The surface covered by the binder lay near the N-terminus of the target, an RES family NAD+ phosphorylase from Spirosomataceae, and combined exposed hydrophobic side chains with a few charged ones. All structures and binding effects described here were predicted by computation rather than measured.

Target sequence: MLLYRIADNRFAGDLSGTGGLFVSGRWHRQGTRIVYLASSVPLAMLEVLVHTPRRPEGRSLVTVELPDSASVLTVNPDALPKNWRSFPYIDELADMTEQWIAEGKTWLFKIPSAPCPTEFNYLLNPLHQEHSTLRIVSIDPYSFDERLK

Starting binder sequence: QKRKNYTPEQRAERRERALKARKVFVEKALAYKKDPSDENLDEMYEAYIALAELVEGAPPLSDKEAAIVGSFIQ

Folding the sequences together gives this model.
Amino acid sequence: MLLYRIADNRFAGDLSGTGGLFVSGRWHRQGTRIVYLASSVPLAMLEVLVHTPRRPEGRSLVTVELPDSASVLTVNPDALPKNWRSFPYIDELADMTEQWIAEGKTWLFKIPSAPCPTEFNYLLNPLHQEHSTLRIVSIDPYSFDERLK
Amino acid sequence: QKRKNYTPEQRAERRERALKARKVFVEKALAYKKDPSDENLDEMYEAYIALAELVEGAPPLSDKEAAIVGSFIQ
């Protein structure tokens, strides 16, 4: 299974989830080692674009491969709070992620994308034993089409 | 998440080092935002790596600090 991330050139090879210790996201509180990966390159692009005021520069496309046997918990979309796509972020999403991490049963947590809720992103627990099976296929310089911002 | 067995004195020493490393990382991130040169990017990245070795002992970033660095490490 192939998953994708568009990240700053110098940080692109870091899949340790260390950034989650310093900053929060929609699905995690500051202090959580966690990795966000998109199910497609267009989705990875959209996730970056919604968080930047200008067209991003200095980015790389990271392509990772996971075994077909990768353990996954899928969020039930009907169980999400009505306002799960809001900003500022709601606490309930981070609570779900912390419960998933505490249970420790799966490496992946499959969640809908806020900017594109018919598509899915994956949270990876980098402390899960399966995380050692992750393979970086490529890290390629990436530029956004000038018409996108 | 994995923990190390440190004495109380070792934890205090690591916390002090982590606070200093965090300050350096935030300062380098601000410098890079103001002047996005390769040199400033390299310095910010080195400060991030140094902090990451010590983060177990560090308090959370303030909201202002997190806003400064978040775009680089997510």
């Amino acid at each position: 299974m192939l998953l994708y991330r568009i990240a700053d050139n110098r940080f692109a090879g870091d899949l340790s989830g260390t950034g989650g210790l310093f900053v929060s996201g929609r699905w995690h509180r500051q202090g959580t080692r966690i990795v966000y990966l998109a199910s497609s390159v267009p989705l990875a692009m959209l996730e970056v674009l919604v968080h930047t005021p200008r067209r991003p520069e200095g980015r790389s496309l990271v392509t990772v491969e996971l075994p077909d046997s990768a353990s996954v918990l899928t969020v039930n979309p009907d169980a999400l709070p009505k306002n799960w796509r809001s900003f500022p972020y709601i606490d309930e999403l981070a609570d779900m992620t912390e419960q998933w991490i505490a249970e420790g049963k799966t490496w992946l947590f499959k969640i809908p994308s806020a900017p594109c809720p018919t598509e899915f992103n994956y949270l990876l627990n980098p402390l899960h034993q399966e995380h050692s099976t992750l393979r970086i296929v490529s890290i390629d310089p990436y530029s956004f089409d000038e018409r996108l911002k | 998440q994995k923990r190390k067995n440190y004495t109380p004195e070792q934890r205090a020493e690591r916390r002090e080092r982590a606070l200093k490393a965090r300050k350096v990382f935030v300062e380098k991130a601000l410098a890079y935002k103001k002047d996005p040169s390769d040199e400033n990017l390299d310095e910010m990245y080195e400060a991030y790596i140094a902090l990451a070795e010590l983060v177990e002992g560090a308090p959370p970033l303030s909201d202002k600090e997190a806003a400064i660095v978040g775009s680089f490490i997510q």

The target's helical residues F11, T18, G19, L21 and F22, with V23 in the adjoining loop, formed a largely nonpolar patch, accompanied by the charged R10 and D14. The binder covered it mainly with its second and third helices. Each mutant was made from, and compared with, the best design up to that point, termed the baseline. All replacements were in the binder.

## Q1M and L41I

With Q1M and L41I introduced, the predicted affinity for the target held roughly steady. In the second helix, isoleucine packed against target R10 as leucine had, so either branched shape seemed acceptable. The N-terminal methionine gave up glutamine's contact with target R33, and binder Y48 lost its hydrogen bond to target D14, at no evident net cost. The starting design remained the baseline.

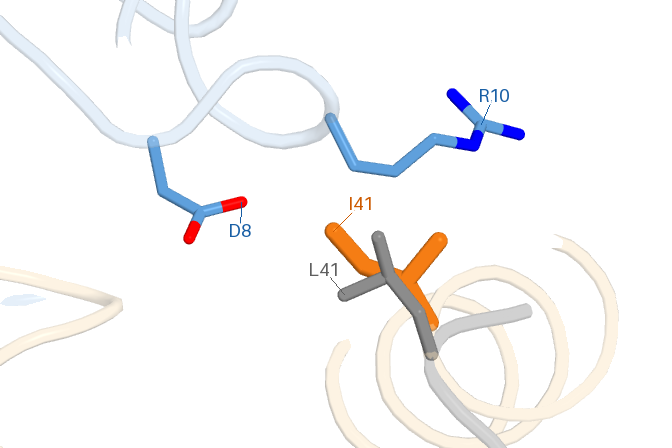
L41I beside target D8 and R10, with the old side chain gray, the new one orange and the target's residues blue. Dashes in these pictures mark polar contacts in a single prediction; the description keeps to bonds found in a majority of the models.

## V55T and L61V

With V55T and L61V, the binder ranked below the baseline in predicted binding. V55, in the second helix, had packed against target L21 and F22, while L61 in the following loop had touched F22 and made a backbone hydrogen bond to target Q30. The mutant could not be placed reliably, but an added hydroxyl and a shorter side chain may have weakened the nonpolar cover over F22.

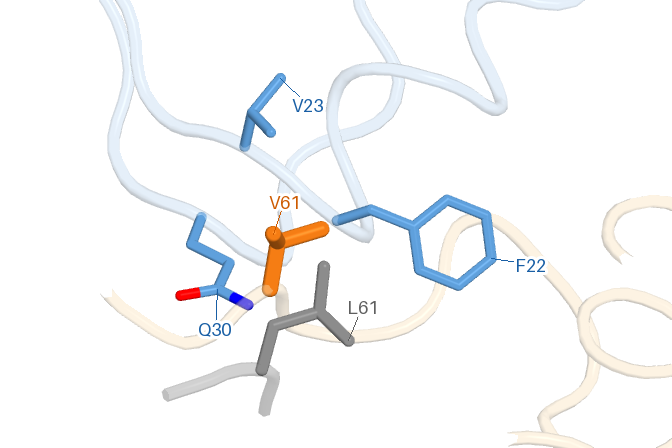
L61V near target F22, V23 and Q30, with the mutant laid onto the earlier pose.

## Q1F, Y48W, P60Q and F72M

Together, Q1F, Y48W, P60Q and F72M decreased the binder's computed affinity. Y48, in the second helix, had packed against target F11, T18 and F22 and hydrogen-bonded to D14 and the G19 backbone. Binder F72 had rested on target F11, Q1 had met target R33, and P60 had grazed target Q30. Tryptophan may have crowded the site, although no dependable complex emerged to distinguish the replacements.

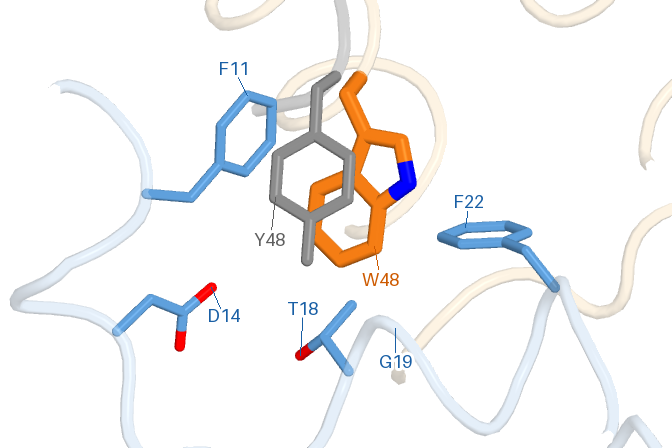
Y48W among target F11, D14, T18, G19 and F22, superimposed on the earlier pose.

## P60Q and A66S

P60Q with A66S gave a worse predicted binder. The loop residue P60 had only brushed target Q30, and A66 in the third helix lay at the edge of target F22 and V23. Such marginal contacts did not explain why the binding mode became uncertain. Loss of proline's rigidity, or a hydroxyl beside nonpolar groups, might have contributed.

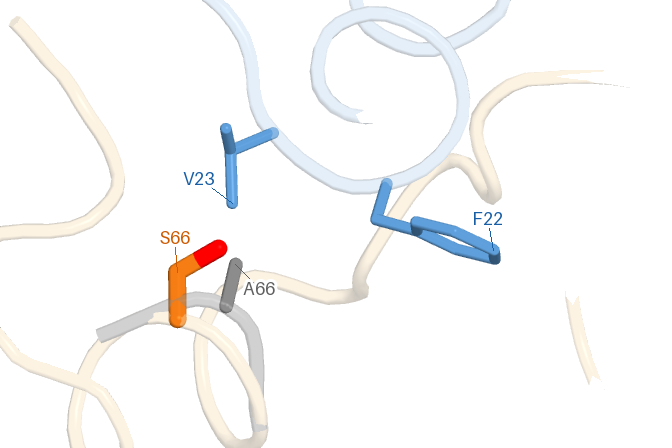
A66S beside target F22 and V23, with the mutant overlaid on the earlier pose.

## Y48F and L61R

With Y48F and L61R introduced, the modelled affinity fell, and the binder's position became ill-defined. Phenylalanine lacked the hydroxyl with which Y48 could hydrogen-bond to the target, while arginine brought a charge to where leucine had packed against target F22. Either change could have been responsible on this evidence.

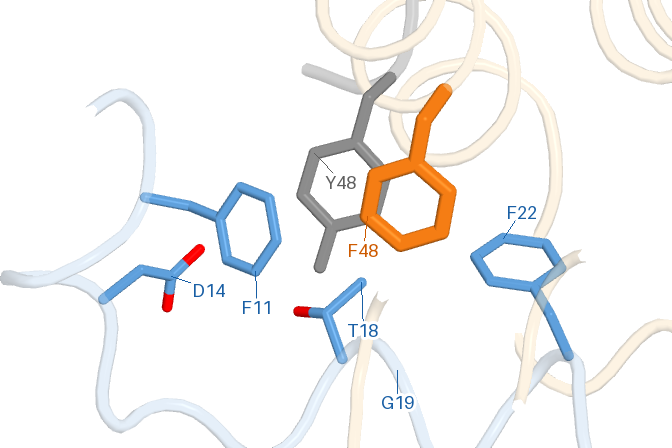
Y48F with target F11, D14, T18, G19 and F22.

## D42N and Y48V

Carrying D42N and Y48V, the binder was predicted to rank below the baseline. D42, in the second helix, had formed a salt bridge with target R10, which neutral asparagine could not reproduce. Valine removed the ring spanning target F11, T18 and F22, and its β-branching generally suits helices poorly. No convincing arrangement was found, and the two effects remained entangled.

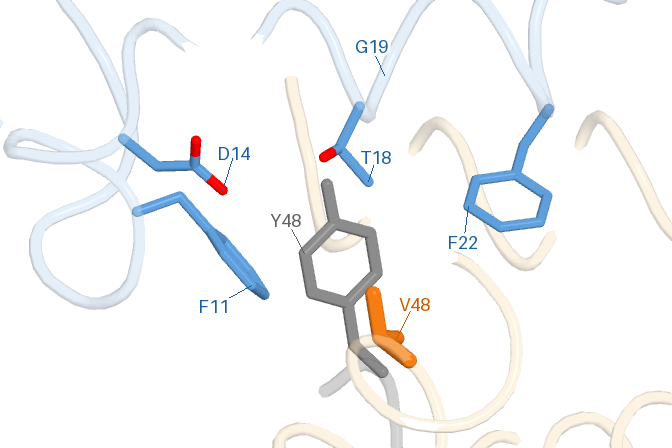
Y48V with target F11, D14, T18, G19 and F22.

## M44I and Y48F

The M44I and Y48F replacements did not appreciably alter the computed affinity, and the baseline was kept. Isoleucine preserved the second helix's packing on target F11, and F48 lay against target F11, T18, G19 and F22. The hydrogen bonds of Y48 disappeared, but binder Y45 now bonded to target D14, and binder A52 packed on F22. The hydroxyl at 48 thus seemed dispensable, making L61R the likelier cause of the earlier decline with Y48F.

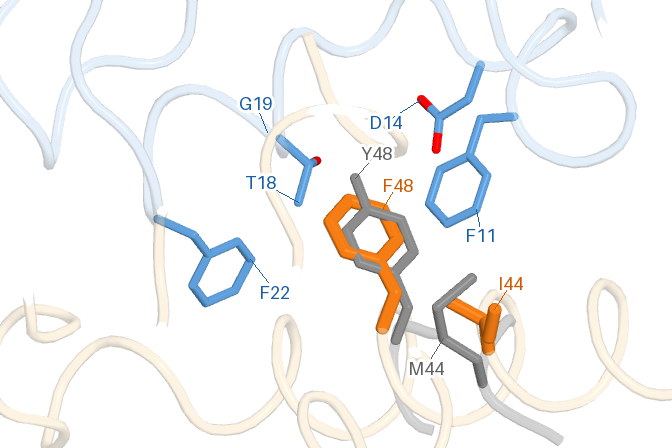
Y48F and M44I with target F11, D14, T18, G19 and F22.

## L51E and A52L

L51E with A52L yielded a poorer binder by prediction. Within the second helix, L51 had packed on target F22 and A52 had grazed target T18. The mutant had no trustworthy placement. A carboxylate would be costly to bury against a phenyl ring, and leucine may have been too large for position 52.

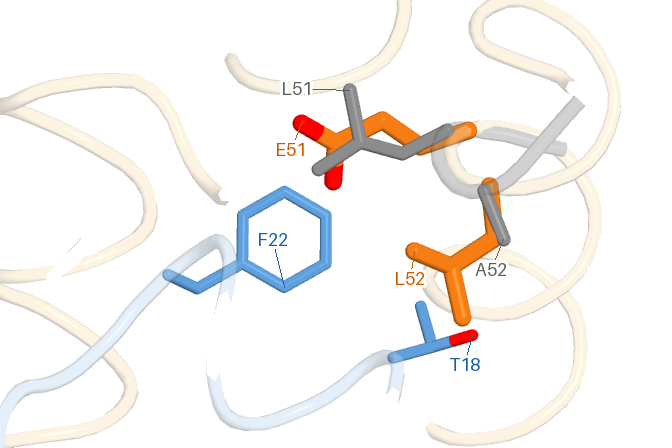
L51E and A52L near target T18 and F22, laid onto the earlier pose.

## P36R and Y48S

With P36R and Y48S introduced, the predicted affinity rose, and this mutant became the baseline. Arginine, in the loop before the second helix, just reached target E57, whereas proline had made no lasting contact. Serine only skimmed target F11, T18 and F22, which tyrosine had covered.

Elsewhere, binder F25 gained packing on target F22, and binder Y45 packed against and hydrogen-bonded to target D14, while the contacts of binder V55 with F22 and binder F72 with F11 faded. Removing the large ring may have let the helices settle differently, though neither replacement was tested alone.

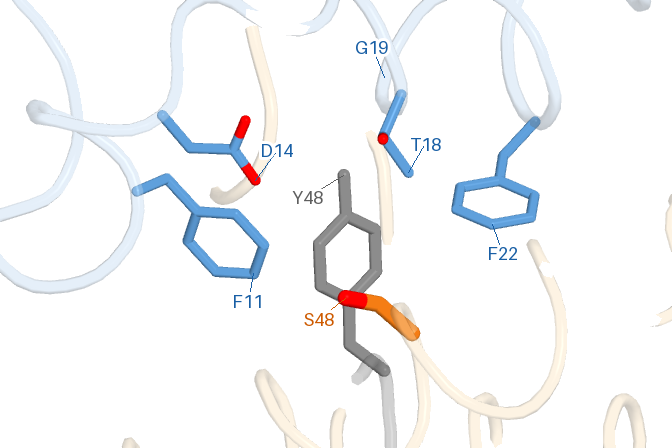
Y48S with target F11, D14, T18, G19 and F22.

## A52E and F72Q

With A52E and F72Q, the binder ranked far below the baseline in the predictions and had no well-defined position. A52 had lain close to target T18, L21, F22 and R33, and F72, in the third helix, close to target D8 and F11. Although these contacts were light, both replacements put polar groups beside hydrophobic surface, plausibly at a desolvation cost that nearby target R33 could not offset.

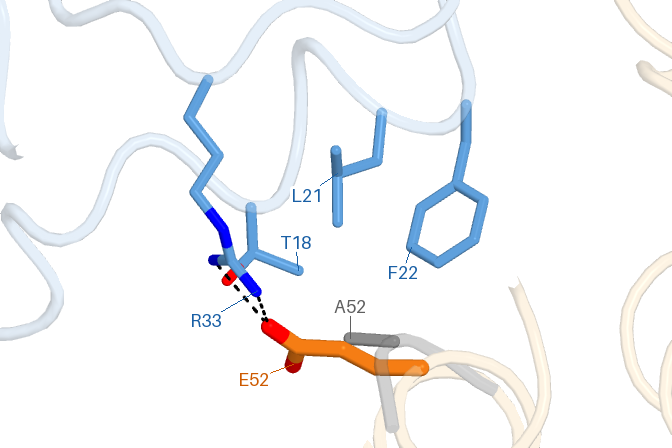
A52E among target T18, L21, F22 and R33.

## L41G and I73V

In combination, L41G and I73V greatly increased the computed affinity, and both were carried forward. Glycine scarcely touched target R10, on which leucine had packed. Instead, binder Y32 and M44 packed against R10 and binder D38 gained a salt bridge to it, suggesting that the vacated space gave the arginine access to new partners.

In the third helix, valine kept isoleucine's contacts with target F11, G19 and V23 but not F22. Binder L61 also lost its backbone hydrogen bond to target Q30. The share owed to each replacement was unresolved.

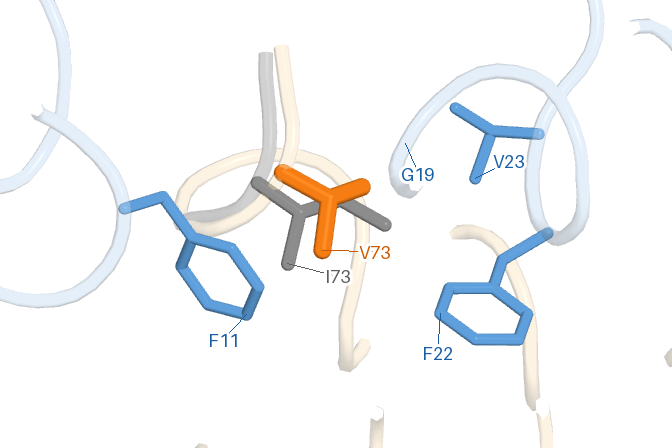
I73V against target F11, G19, F22 and V23.

## L51F and S71P

L51F with S71P produced essentially no change in predicted binding and was not retained. Phenylalanine packed on target F22 as leucine had. Proline, in the third helix, kept the backbone hydrogen bond to target R59, presumably through its carbonyl, since it has no amide hydrogen. Binder A52 and V73 gained contact with F22, while V73 lost target V23.

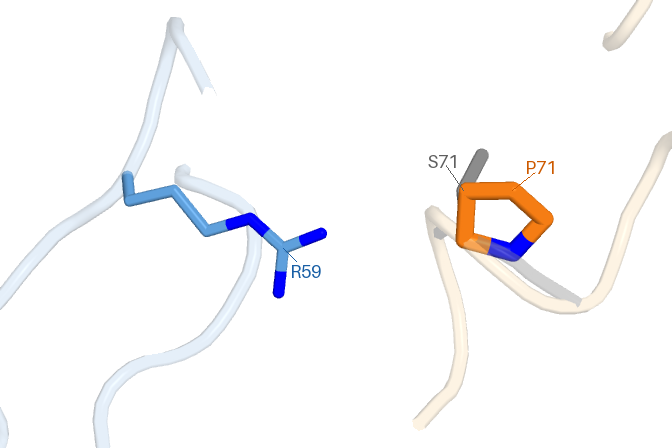
S71P beside target R59.

## K33R, L51A, A66V and G70A

With K33R, L51A, A66V and G70A introduced, the modelled affinity rose, establishing a new baseline. In the third helix, V66 and A70 both packed on target V23, which their smaller predecessors had merely brushed. Alanine at 51 still met target F22, and binder position 33, in the first helix, remained without steady target contact.

Binder A52 gained packing on F22 as S48 lost it, and binder L61 recovered its hydrogen bond to target Q30. Fuller nonpolar cover of V23 was a plausible explanation, but no replacement was isolated.

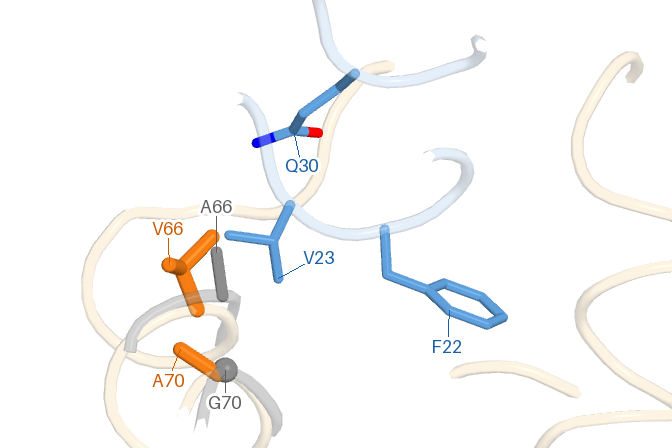
A66V and G70A near target F22, V23 and Q30.

## G41L and A51L

With G41L and A51L, the binder was expected to rank far below the baseline, and it could no longer be positioned with any certainty. Both starting leucines had been restored, where glycine had grazed target R10 and alanine had packed on target F22. Since leucine at 51 had already coexisted with G41, renewed crowding of R10 was the more tempting explanation, although the intervening replacements could also have left less room at 51.

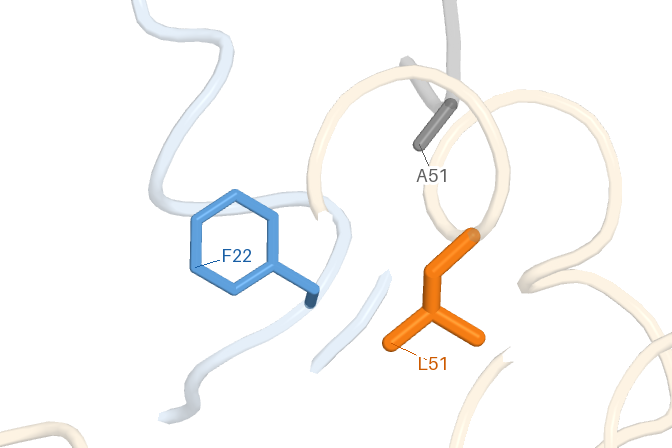
A51L beside target F22.

## M44F and I49L

Within the second helix, M44F and I49L left the predicted affinity about the same, so the baseline stood. Phenylalanine kept methionine's packing on target F11 but not R10, and leucine, like isoleucine, only skirted target D14 and T18. Binder R36 gained a hydrogen bond to the backbone of target G58, while binder F72 lost F11, changes that may have offset each other.

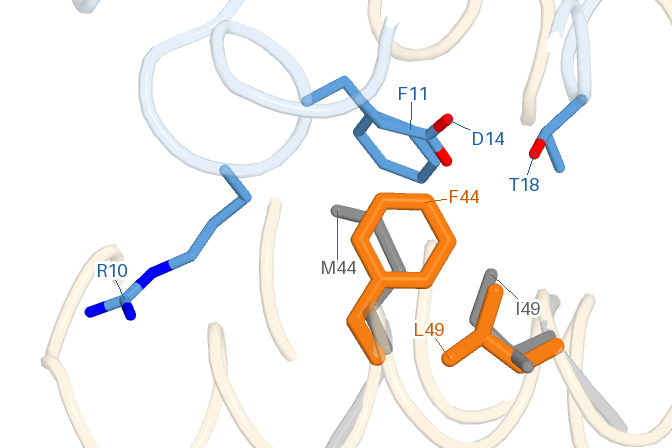
M44F and I49L with target R10, F11, D14 and T18.

## S37E, M44W, S48V and V55W

S37E, M44W, S48V and V55W together made a much worse predicted binder. The loop residue S37 had grazed target R10, while along the second helix M44 had packed on target R10 and F11, S48 on F11, and V55 on target L21. Two tryptophans and a valine may have overfilled this face, but the mutant's placement was too uncertain to show any particular clash.

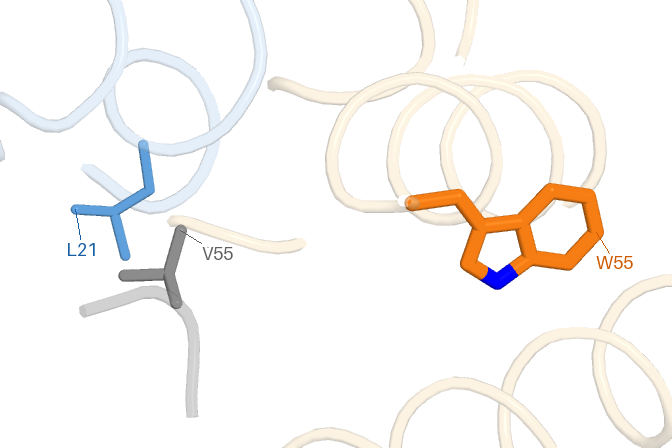
V55W beside target L21, with the mutant superimposed on the earlier pose.

## E16K and S71P

With E16K and S71P introduced, the computed affinity held steady, and neither was adopted. Position 16, in the first helix, made no persistent target contact with either charge. Proline again preserved the hydrogen bond to target R59, consistent with an interaction that depended on the main chain alone.

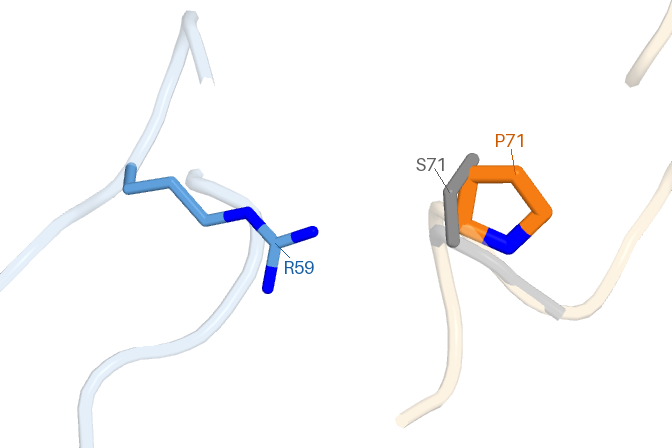
S71P next to target R59.

## K2P and M44F

With K2P and M44F, the binder ranked alongside the baseline in predicted binding and did not displace it. Neither residue at position 2, near the N-terminus, engaged the target steadily. F44 again packed on target F11 without R10, and binder F72 again lost F11, suggesting that the two binder rings competed for the same surface.

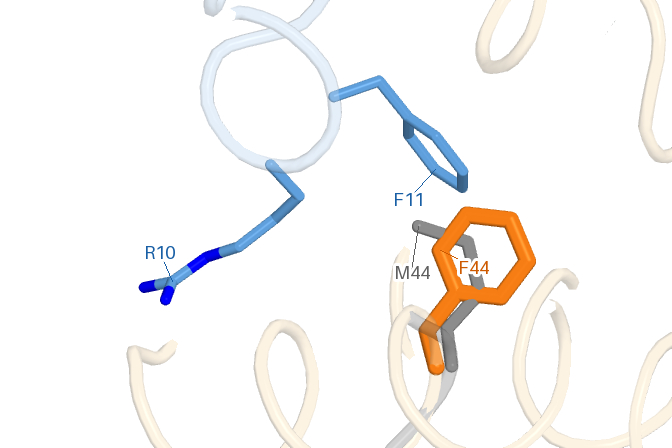
M44F beside target R10 and F11.

## The resulting design and the target's preferences

The best design carried K33R, P36R, L41G, Y48S, L51A, A66V, G70A and I73V. Its predicted binding was far better than that of the starting design, and its interface was modelled with confidence.

Final binder sequence: QKRKNYTPEQRAERRERALKARKVFVEKALAYRKDRSDENGDEMYEASIAAAELVEGAPPLSDKEVAIVASFVQ

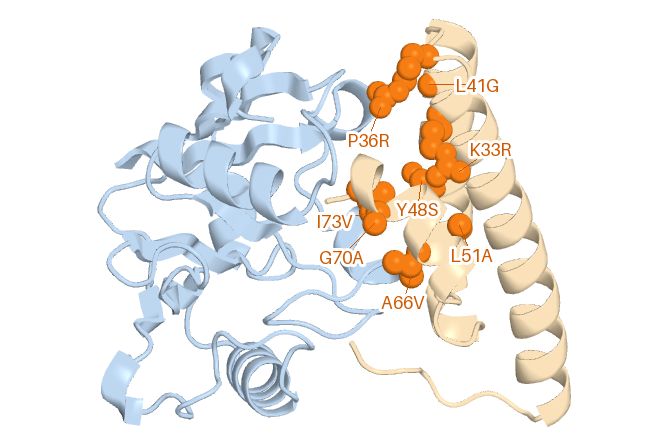
The whole final complex, with the target pale blue, the binder pale orange and side chains that differ from the start as orange spheres.

The predictions favored a close-fitting nonpolar face over the target's hydrophobic patch. Target F11 was covered by binder M44, Y45, S48, F72 and V73, target F22 by F25, A51, A52 and L61, and target L21 by V55. Modest nonpolar side chains at binder positions 66, 70 and 73 suited target V23. Around this patch, the favored arrangement gave target R10 acidic partners at 38 and 42, a tyrosine at 32 and open space at 41. Binder Y45 hydrogen-bonded to target D14, and binder R36 formed a salt bridge with target D8, while the bonds to target Q30 and R59 came from the binder backbone.

Because replacements always came in groups, the preferences at individual positions remained inferences. Small residues at 41, 48 and 51 accompanied the predicted gains, whereas 44 accepted several hydrophobic shapes and 71 accepted proline. The predictions argued against charged or polar replacements at 51, 52, 55, 61, 66 and 72, against neutralizing D42, and against tryptophan along the second helix, valine at 48 or a joint return to leucine at 41 and 51.